The target is cytochrome c from Gammaproteobacteria: MSDKALILMLFTLISTATPNSYAAPHSLPDSLGLQVYQQNCSVCHGQNAEGAENWKIQNGYGELPAPPHNEEGHTWRHSDNMLQRMIKQGWRDPFNKTKRLTMPAFENALNPKEIDAVIAYMKTFWSPVQVDYQKKENLRR

The starting nanobody, numbered sequentially along its chain, is: QLQLVESGGGLVQAGGSMRLSCAASRNIEDFIMGWHRQAPGKQRELVAKIDVDVTNYADSVKGRFTISRDNTKNTVYLQMNSLKVEDTAVYYCAAFDLADWELYWGQGTQVTVSS

Backbone model:
Amino acid sequence: MSDKALILMLFTLISTATPNSYAAPHSLPDSLGLQVYQQNCSVCHGQNAEGAENWKIQNGYGELPAPPHNEEGHTWRHSDNMLQRMIKQGWRDPFNKTKRLTMPAFENALNPKEIDAVIAYMKTFWSPVQVDYQKKENLRR
Amino acid sequence: QLQLVESGGGLVQAGGSMRLSCAASRNIEDFIMGWHRQAPGKQRELVAKIDVDVTNYADSVKGRFTISRDNTKNTVYLQMNSLKVEDTAVYYCAAFDLADWELYWGQGTQVTVSS
């Protein structure tokens, strides 16, 4: 005689089939900059350079998610030289005590042509006013 | 070079409010600006920072402190409300220049919160 208590675990399968709305890539022809962006940048910065979800909300370490590179962010405010430096060396928030890179360094993964190409690709998201602003920043350097 | 001068510190009762100012010697629009503090015997810690319009706060000050900037006056502010004795520290203004990859500090202003 063996009584087995069958514990029925109610398995609430929360089937969160989030439809991954695959947004079409920014509508430029296949290019080196597009390829570099898709392979290296889009996983964090979004397929259309829209940034991470909730990119203005810091995590528990005071770090921000990846910002947009389109017109909604601040990338267009920076000279080519600064953008090249950020891609080559990555980003460590100088004000955050974690001191870790929150954007990886790409100088050993991307050559100068690839870095310049992805910067040119990002510029295709900017408004004419933003492009003009950025051109003026390049002249200051 | 960038010079930063803090003002507005002093003595305040717990539960009170105080506003700090940081005057910069030139335009700061493209700097990441911040406030840090150092209590006696403790390491300097980030309080708040602002990058254009994106703000970040230490957990200990969220909802009580507000960082803001006025680029026309080259000035950054820290509004401190609901002050606690634990907020007693020297408060430093900081600026990071992405163009030069340089971090600049002010001389600090004392804030003392009495019970």

Every structure here is computed, and each change in binding is a model's assessment of the interface, not a measurement.

## Variant 1: K49N

We begin with K49N in CDR2, and the modelled interface deteriorates sharply. The binder's Lys49 does two jobs, pairing its charge with target Asp93 and resting against target Phe95. Asparagine, shorter and neutral, only grazes that loop. The pose shifts and several CDR3 contacts with the loop disappear, suggesting that lysine helps position the whole binder.

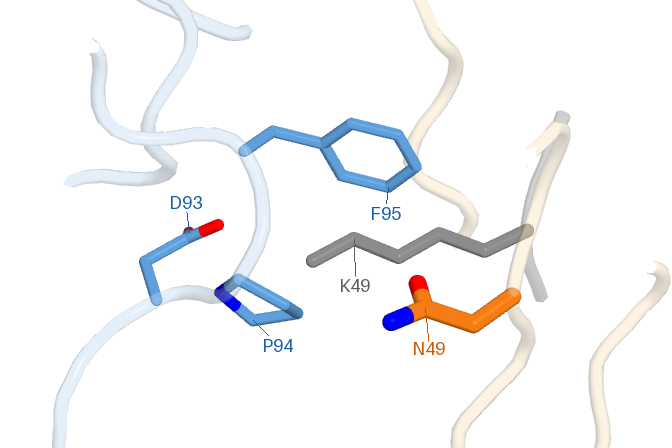
K49N beside target Asp93, Pro94 and Phe95, with the old side chain gray, the new one orange and the target's residues blue. Dashes in these pictures mark polar contacts in a single prediction; the discussion ignores those that don't recur across predictions.

## Variant 2: G34L/L98D

Next comes G34L/L98D, which is predicted to bind worse. In CDR3, Leu98 lies against target Met82 and Trp91. Aspartate gains hydrogen bonds to target His78 and the Ser79 backbone, but gives up Trp91 and brings negative charge near target Glu137. In CDR1, Gly34 skims target Phe95, whereas leucine finds no stable partner. The binder shifts and loses its Lys49 salt bridge, and either replacement could be responsible.

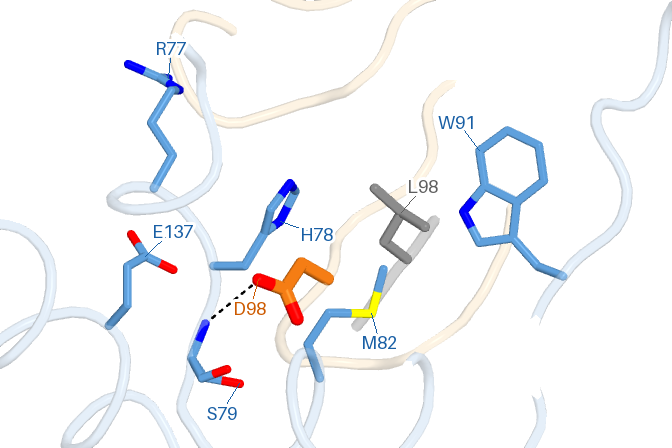
L98D among target His78, Ser79, Met82, Trp91 and Glu137.

## Variant 3: N56T

With N56T, the modelled interface improves. Both side chains at this CDR2 position lean on target Gln58 and Leu64, so the contacts alone do not explain the gain. Perhaps threonine's methyl group suits the leucine better. We carry N56T forward in the working design.

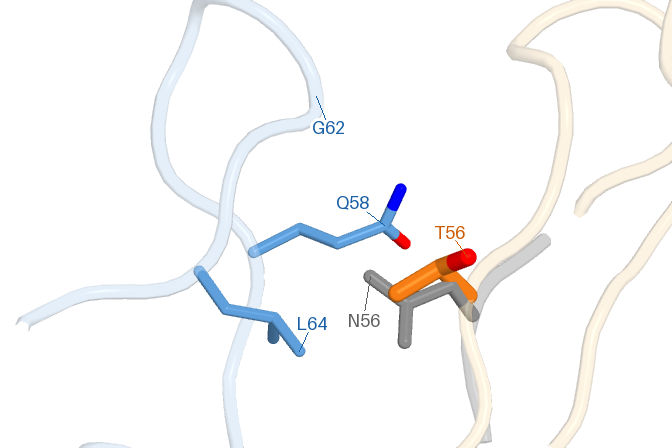
N56T next to target Gln58, Gly62 and Leu64.

## Variant 4: K49Y

K49Y is strongly disfavored by the calculation. Tyrosine still reaches target Asp93, but a hydrogen bond replaces the salt bridge. Its ring meets target Pro94 and Phe95 while the pose shifts, and the binder's Ile32 and His36 lose Phe95 as other residues pick it up. New contacts apparently cannot make up for lysine's charge and slender shape.

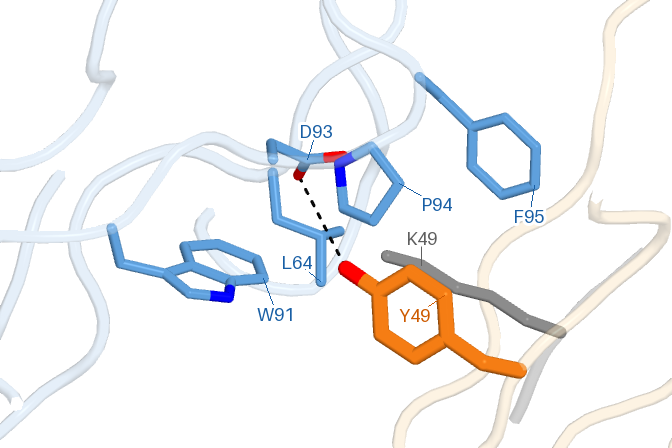
K49Y with target Trp91, Asp93, Pro94 and Phe95.

## Variant 5: M33A/T56D

The pair M33A/T56D is expected to hurt badly. In the working design, Met33 in CDR1 only brushes target Phe95, while Thr56 sits against target Gln58 and Leu64. The model cannot place this variant reliably, so we have no new contacts to read. A charge beside leucine is a plausible problem, though this pair alone cannot establish that.

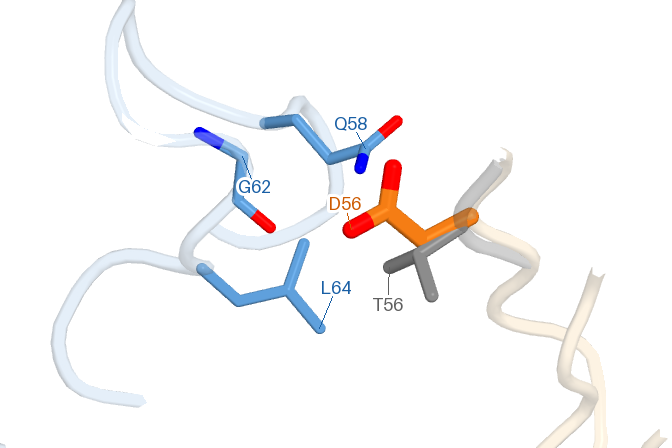
T56D near target Gln58 and Leu64, with the variant overlaid on the earlier pose.

## Variant 6: M33S/L103Y

M33S/L103Y leaves predicted binding about the same. The binder's position 33 remains at the margin of target Phe95. In CDR3, Tyr103 keeps leucine's contact with Phe95 and adds packing and a backbone hydrogen bond at target Pro94, but the binder's Phe96 loses target Trp91. Gains and losses may cancel, and we keep neither replacement.

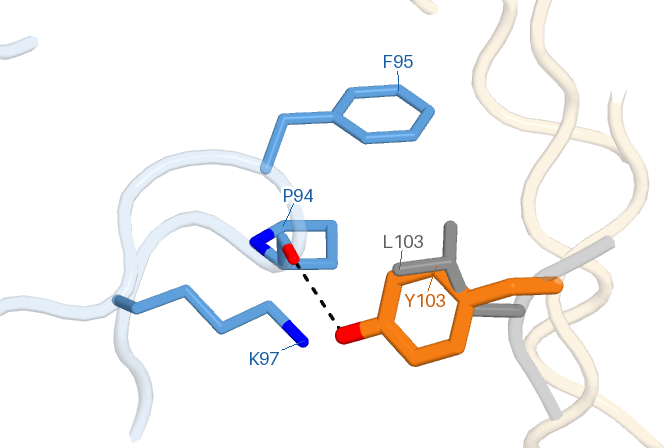
L103Y alongside target Pro94, Phe95 and Lys97.

## Variant 7: D30N/V52S

The calculation disfavors D30N/V52S. In CDR1, Asp30 forms a salt bridge with target Arg77 and a hydrogen bond with Tyr133, but sits near the target's negative Glu137. Asparagine hydrogen-bonds to all three. In CDR2, Val52 rests on target His74 and Arg77, while serine hardly reaches His74. Lost packing is a reasonable suspect, although two things change at once.

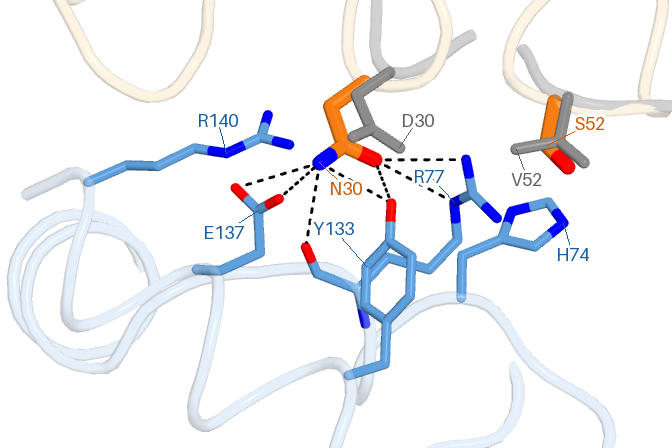
D30N/V52S amid target His74, Arg77, Tyr133 and Glu137.

## Variant 8: V54F

V54F is predicted to bind far worse. The binder's Val54 nestles among target Trp55, Lys56 and Leu64. Phenylalanine keeps only Trp55 of these and reaches target His74, while the binder's Asp30 and Asp53 lose their salt bridges. The ring seems too bulky to fit without disturbing other parts of the interface.

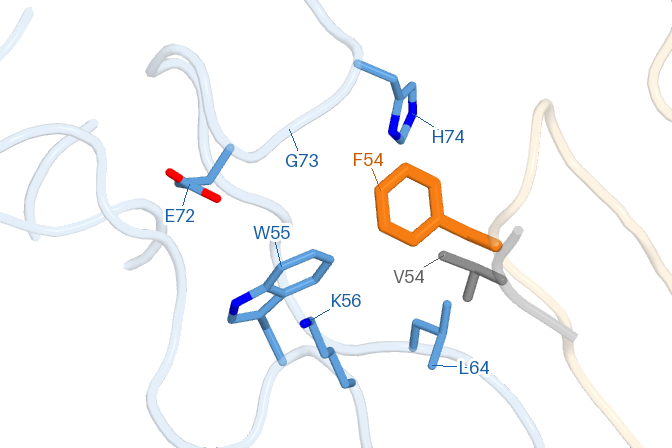
V54F among target Trp55, Lys56, Leu64 and His74.

## Variant 9: D51R/W101D

With D51R/W101D, the modelled interface deteriorates severely, and no dependable pose emerges. Beforehand, Asp51 in CDR2 just grazes target His74, and Trp101 in CDR3 lies against target Arg85 and Trp91. Removing that broad aromatic surface could be costly, but so could putting a long, oppositely charged residue at position 51.

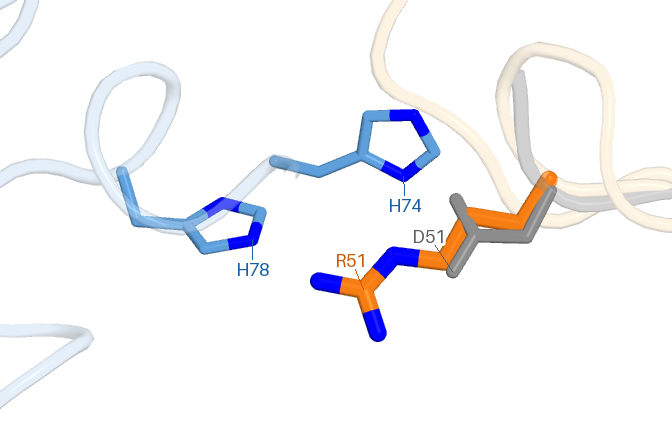
D51R near target His74 and His78, with the variant superimposed on the earlier pose.

## Variant 10: V54D/L98W

V54D/L98W is heavily disfavored by the calculation. The binder's Trp98 retains leucine's partners and adds target His78 and Met86. Its Asp54 gives up valine's contact with target Leu64, forming a salt bridge to target Lys56 and a hydrogen bond to His74. Notice that the neighboring Asp53 loses exactly those two bonds. The aspartates may be competing, though we cannot rule out harm from the tryptophan.

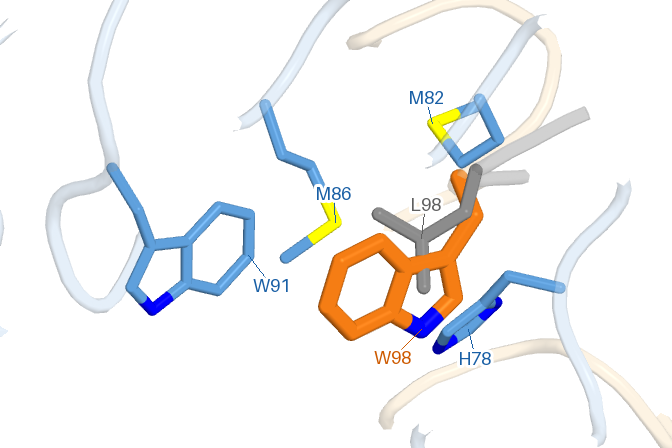
L98W beside target His78, Met82, Met86 and Trp91.

## Variant 11: D51Q/V52G

Now take D51Q/V52G, which is expected to hurt. The binder's Gln51 trades a faint contact with target His74 for a hydrogen bond to the backbone of target Lys56, but in a different pose. Glycine loses valine's hold on target His74 and Arg77, and its flexibility may also loosen CDR2.

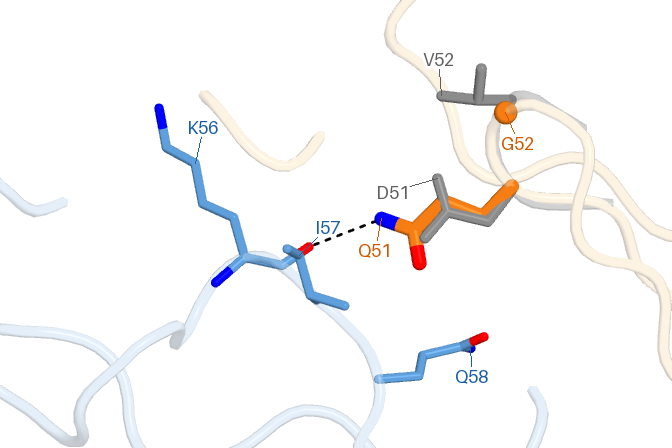
D51Q/V52G by target Lys56, Ile57 and Gln58, with the old binder overlaid on the new pose.

## Variant 12: T56D

On its own, T56D is predicted to bind much worse, and the model finds no convincing placement. So this replacement needs no help from M33A to do damage. The binder's Thr56 lies against target Gln58 and Leu64, where a carboxylate would probably shed water without gaining a positive partner.

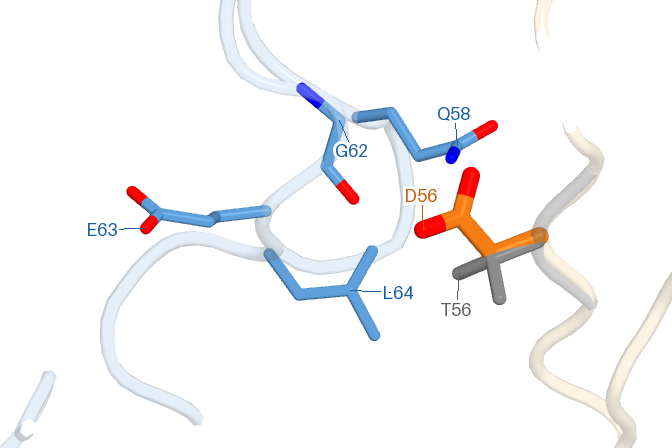
T56D near target Gln58, Glu63 and Leu64, with the variant set onto the earlier pose.

## Variant 13: V52G/V54S

The modelled interface deteriorates greatly with V52G/V54S. The binder's two valines normally cover target His74 and Arg77 on one side and Trp55, Lys56 and Leu64 on the other. The variant's pose is too uncertain to interpret, but stripping both nonpolar side chains likely removes much of CDR2's fit.

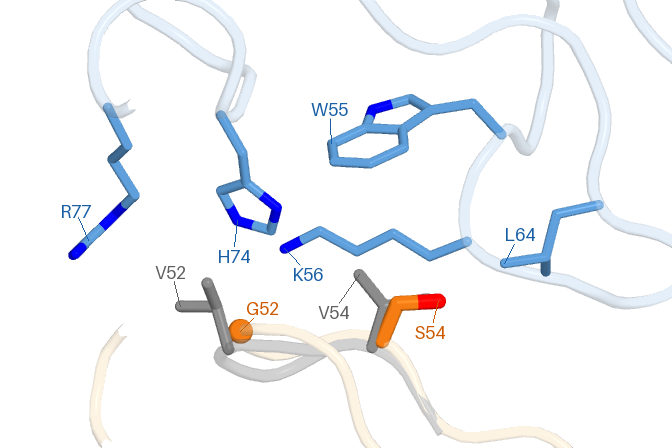
V52G/V54S overlaid on the earlier pose, with target Trp55, Lys56, Leu64, His74 and Arg77.

## Variant 14: Y57Q/F96Y

Y57Q/F96Y is expected to hurt considerably. The binder's position 57 hydrogen-bonds to target Gln58 through its backbone, and glutamine preserves that bond. In CDR3, Tyr96 keeps target Pro94 and Phe95 but loses Trp91. The binder's Trp101 also leaves Trp91, and its Val54 leaves target Leu64. The added hydroxyl may upset the aromatic cluster, or Tyr57 may help support CDR2.

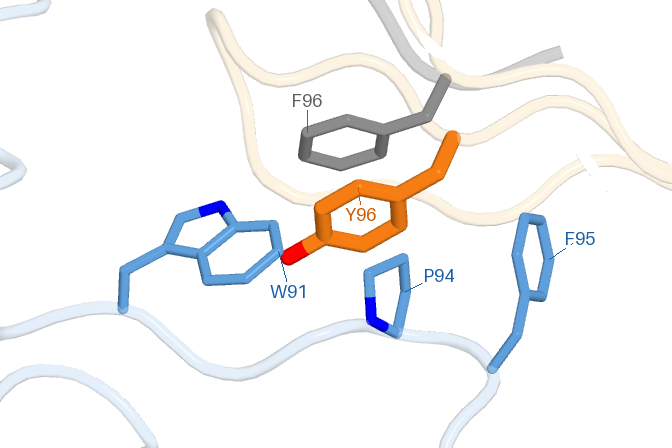
F96Y with target Trp91, Pro94 and Phe95.

## Variant 15: D51T

The calculation strongly disfavors D51T and yields no trustworthy pose. The binder's Asp51 makes only glancing contact with target His74, so its contacts do not explain this result. It may instead maintain the shape of CDR2, which would fit the poorer predictions whenever it is replaced.

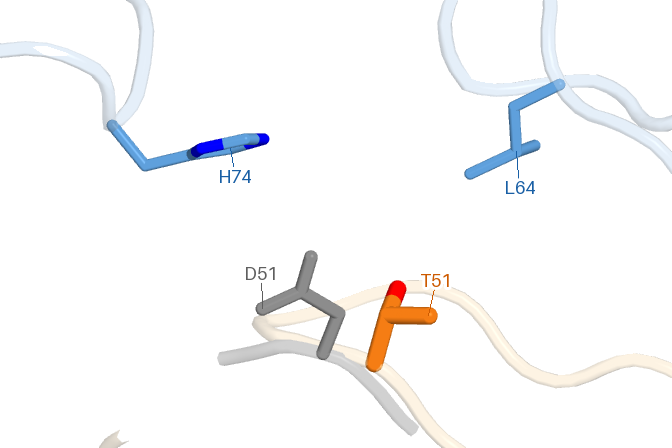
D51T near target Leu64 and His74, with the variant placed in the earlier pose.

## Variant 16: V52S

V52S alone is predicted to bind worse. Serine stays against target His74 and even hydrogen-bonds to it, but valine's contact with target Arg77 is gone. A branched nonpolar side chain seems worth more here than an extra polar bond. This replacement could therefore account for the decline with D30N/V52S.

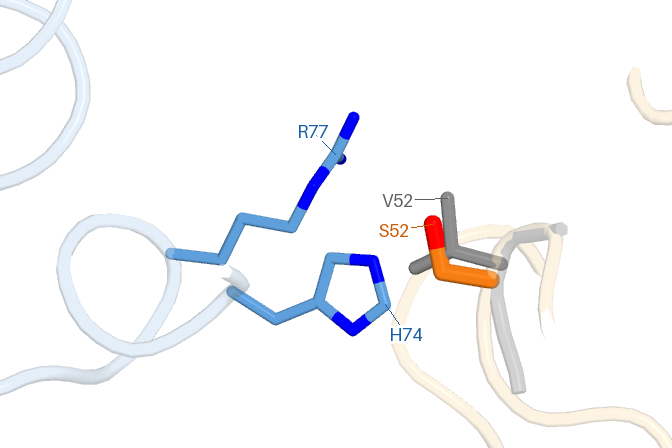
V52S next to target His74 and Arg77.

## Variant 17: D53A

With D53A, the modelled interface deteriorates steeply, leaving the binder's placement unresolved. In CDR2, Asp53 forms a salt bridge with target Lys56 and a hydrogen bond with target His74. Alanine's side chain can offer neither, which suggests that these bonds anchor the loop.

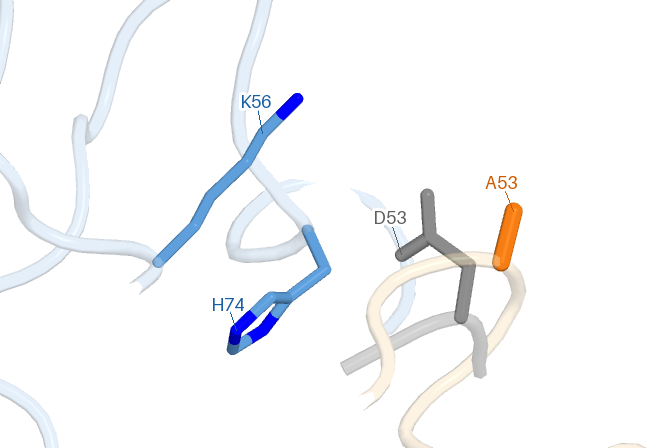
D53A beside target Lys56 and His74, with the variant overlaid on the earlier pose.

## Variant 18: D30N/I32L

D30N/I32L is favored by the calculation. The binder's Asn30 exchanges the salt bridge with target Arg77 for a hydrogen bond and packing, keeps its bond to target Tyr133, and removes the like charge near target Glu137. Leu32, also in CDR1, retains isoleucine's contacts with target Trp91 and Phe95 and adds Pro94. The binder's Glu29 gains a hydrogen bond to Tyr133 too. Less repulsion and closer packing may both contribute, but neither replacement is tested alone. Both enter the working design.

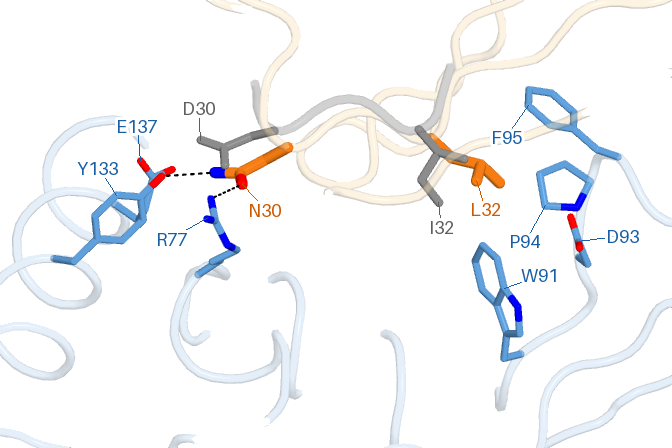
D30N/I32L with target Arg77, Trp91, Pro94, Phe95, Tyr133 and Glu137.

## What this target wants

The best design overall carries D30N/I32L/N56T. Its interface is modelled with confidence, and it is predicted to bind far better than the start.

Its sequence is: QLQLVESGGGLVQAGGSMRLSCAASRNIENFLMGWHRQAPGKQRELVAKIDVDVTTYADSVKGRFTISRDNTKNTVYLQMNSLKVEDTAVYYCAAFDLADWELYWGQGTQVTVSS

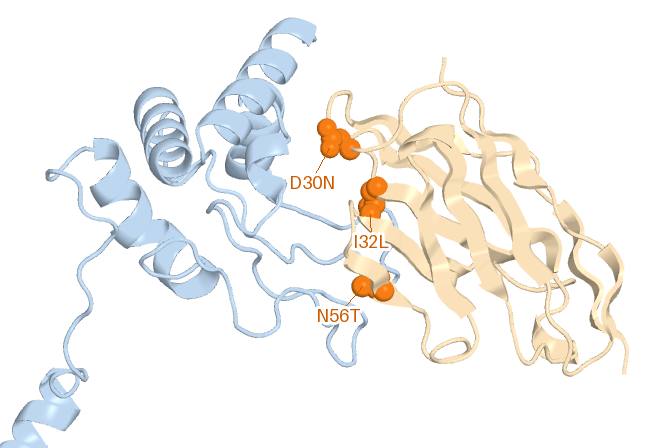
The whole final complex, with the target pale blue, the binder pale orange and the side chains of D30N/I32L/N56T as orange spheres.

The predictions favor a nonpolar cradle for the target's Trp91, Pro94 and Phe95. The binder builds it from Leu32, Ala94, Phe96, Leu98, Trp101 and Leu103, helped by framework His36 and Leu46. They also favor matched charges around it: binder Lys49 with target Asp93, and binder Asp53 with target Lys56. The binder's Glu29 and Asp100 pair with target Arg77 and Arg141 respectively, though neither is varied here.

In CDR2, the model prefers compact valines at 52 and 54, threonine at 56, and aspartate at 51 despite its scant contact. In CDR1, it prefers neutral, hydrogen-bonding Asn30 together with Leu32.

The calculations argue against removing the binder's charges at 49, 51 or 53, placing a negative charge at 56, shrinking 52, or putting a bulky ring at 54. And an added contact is no guarantee of better predicted binding, so always ask what the rest of the interface gives up to make it.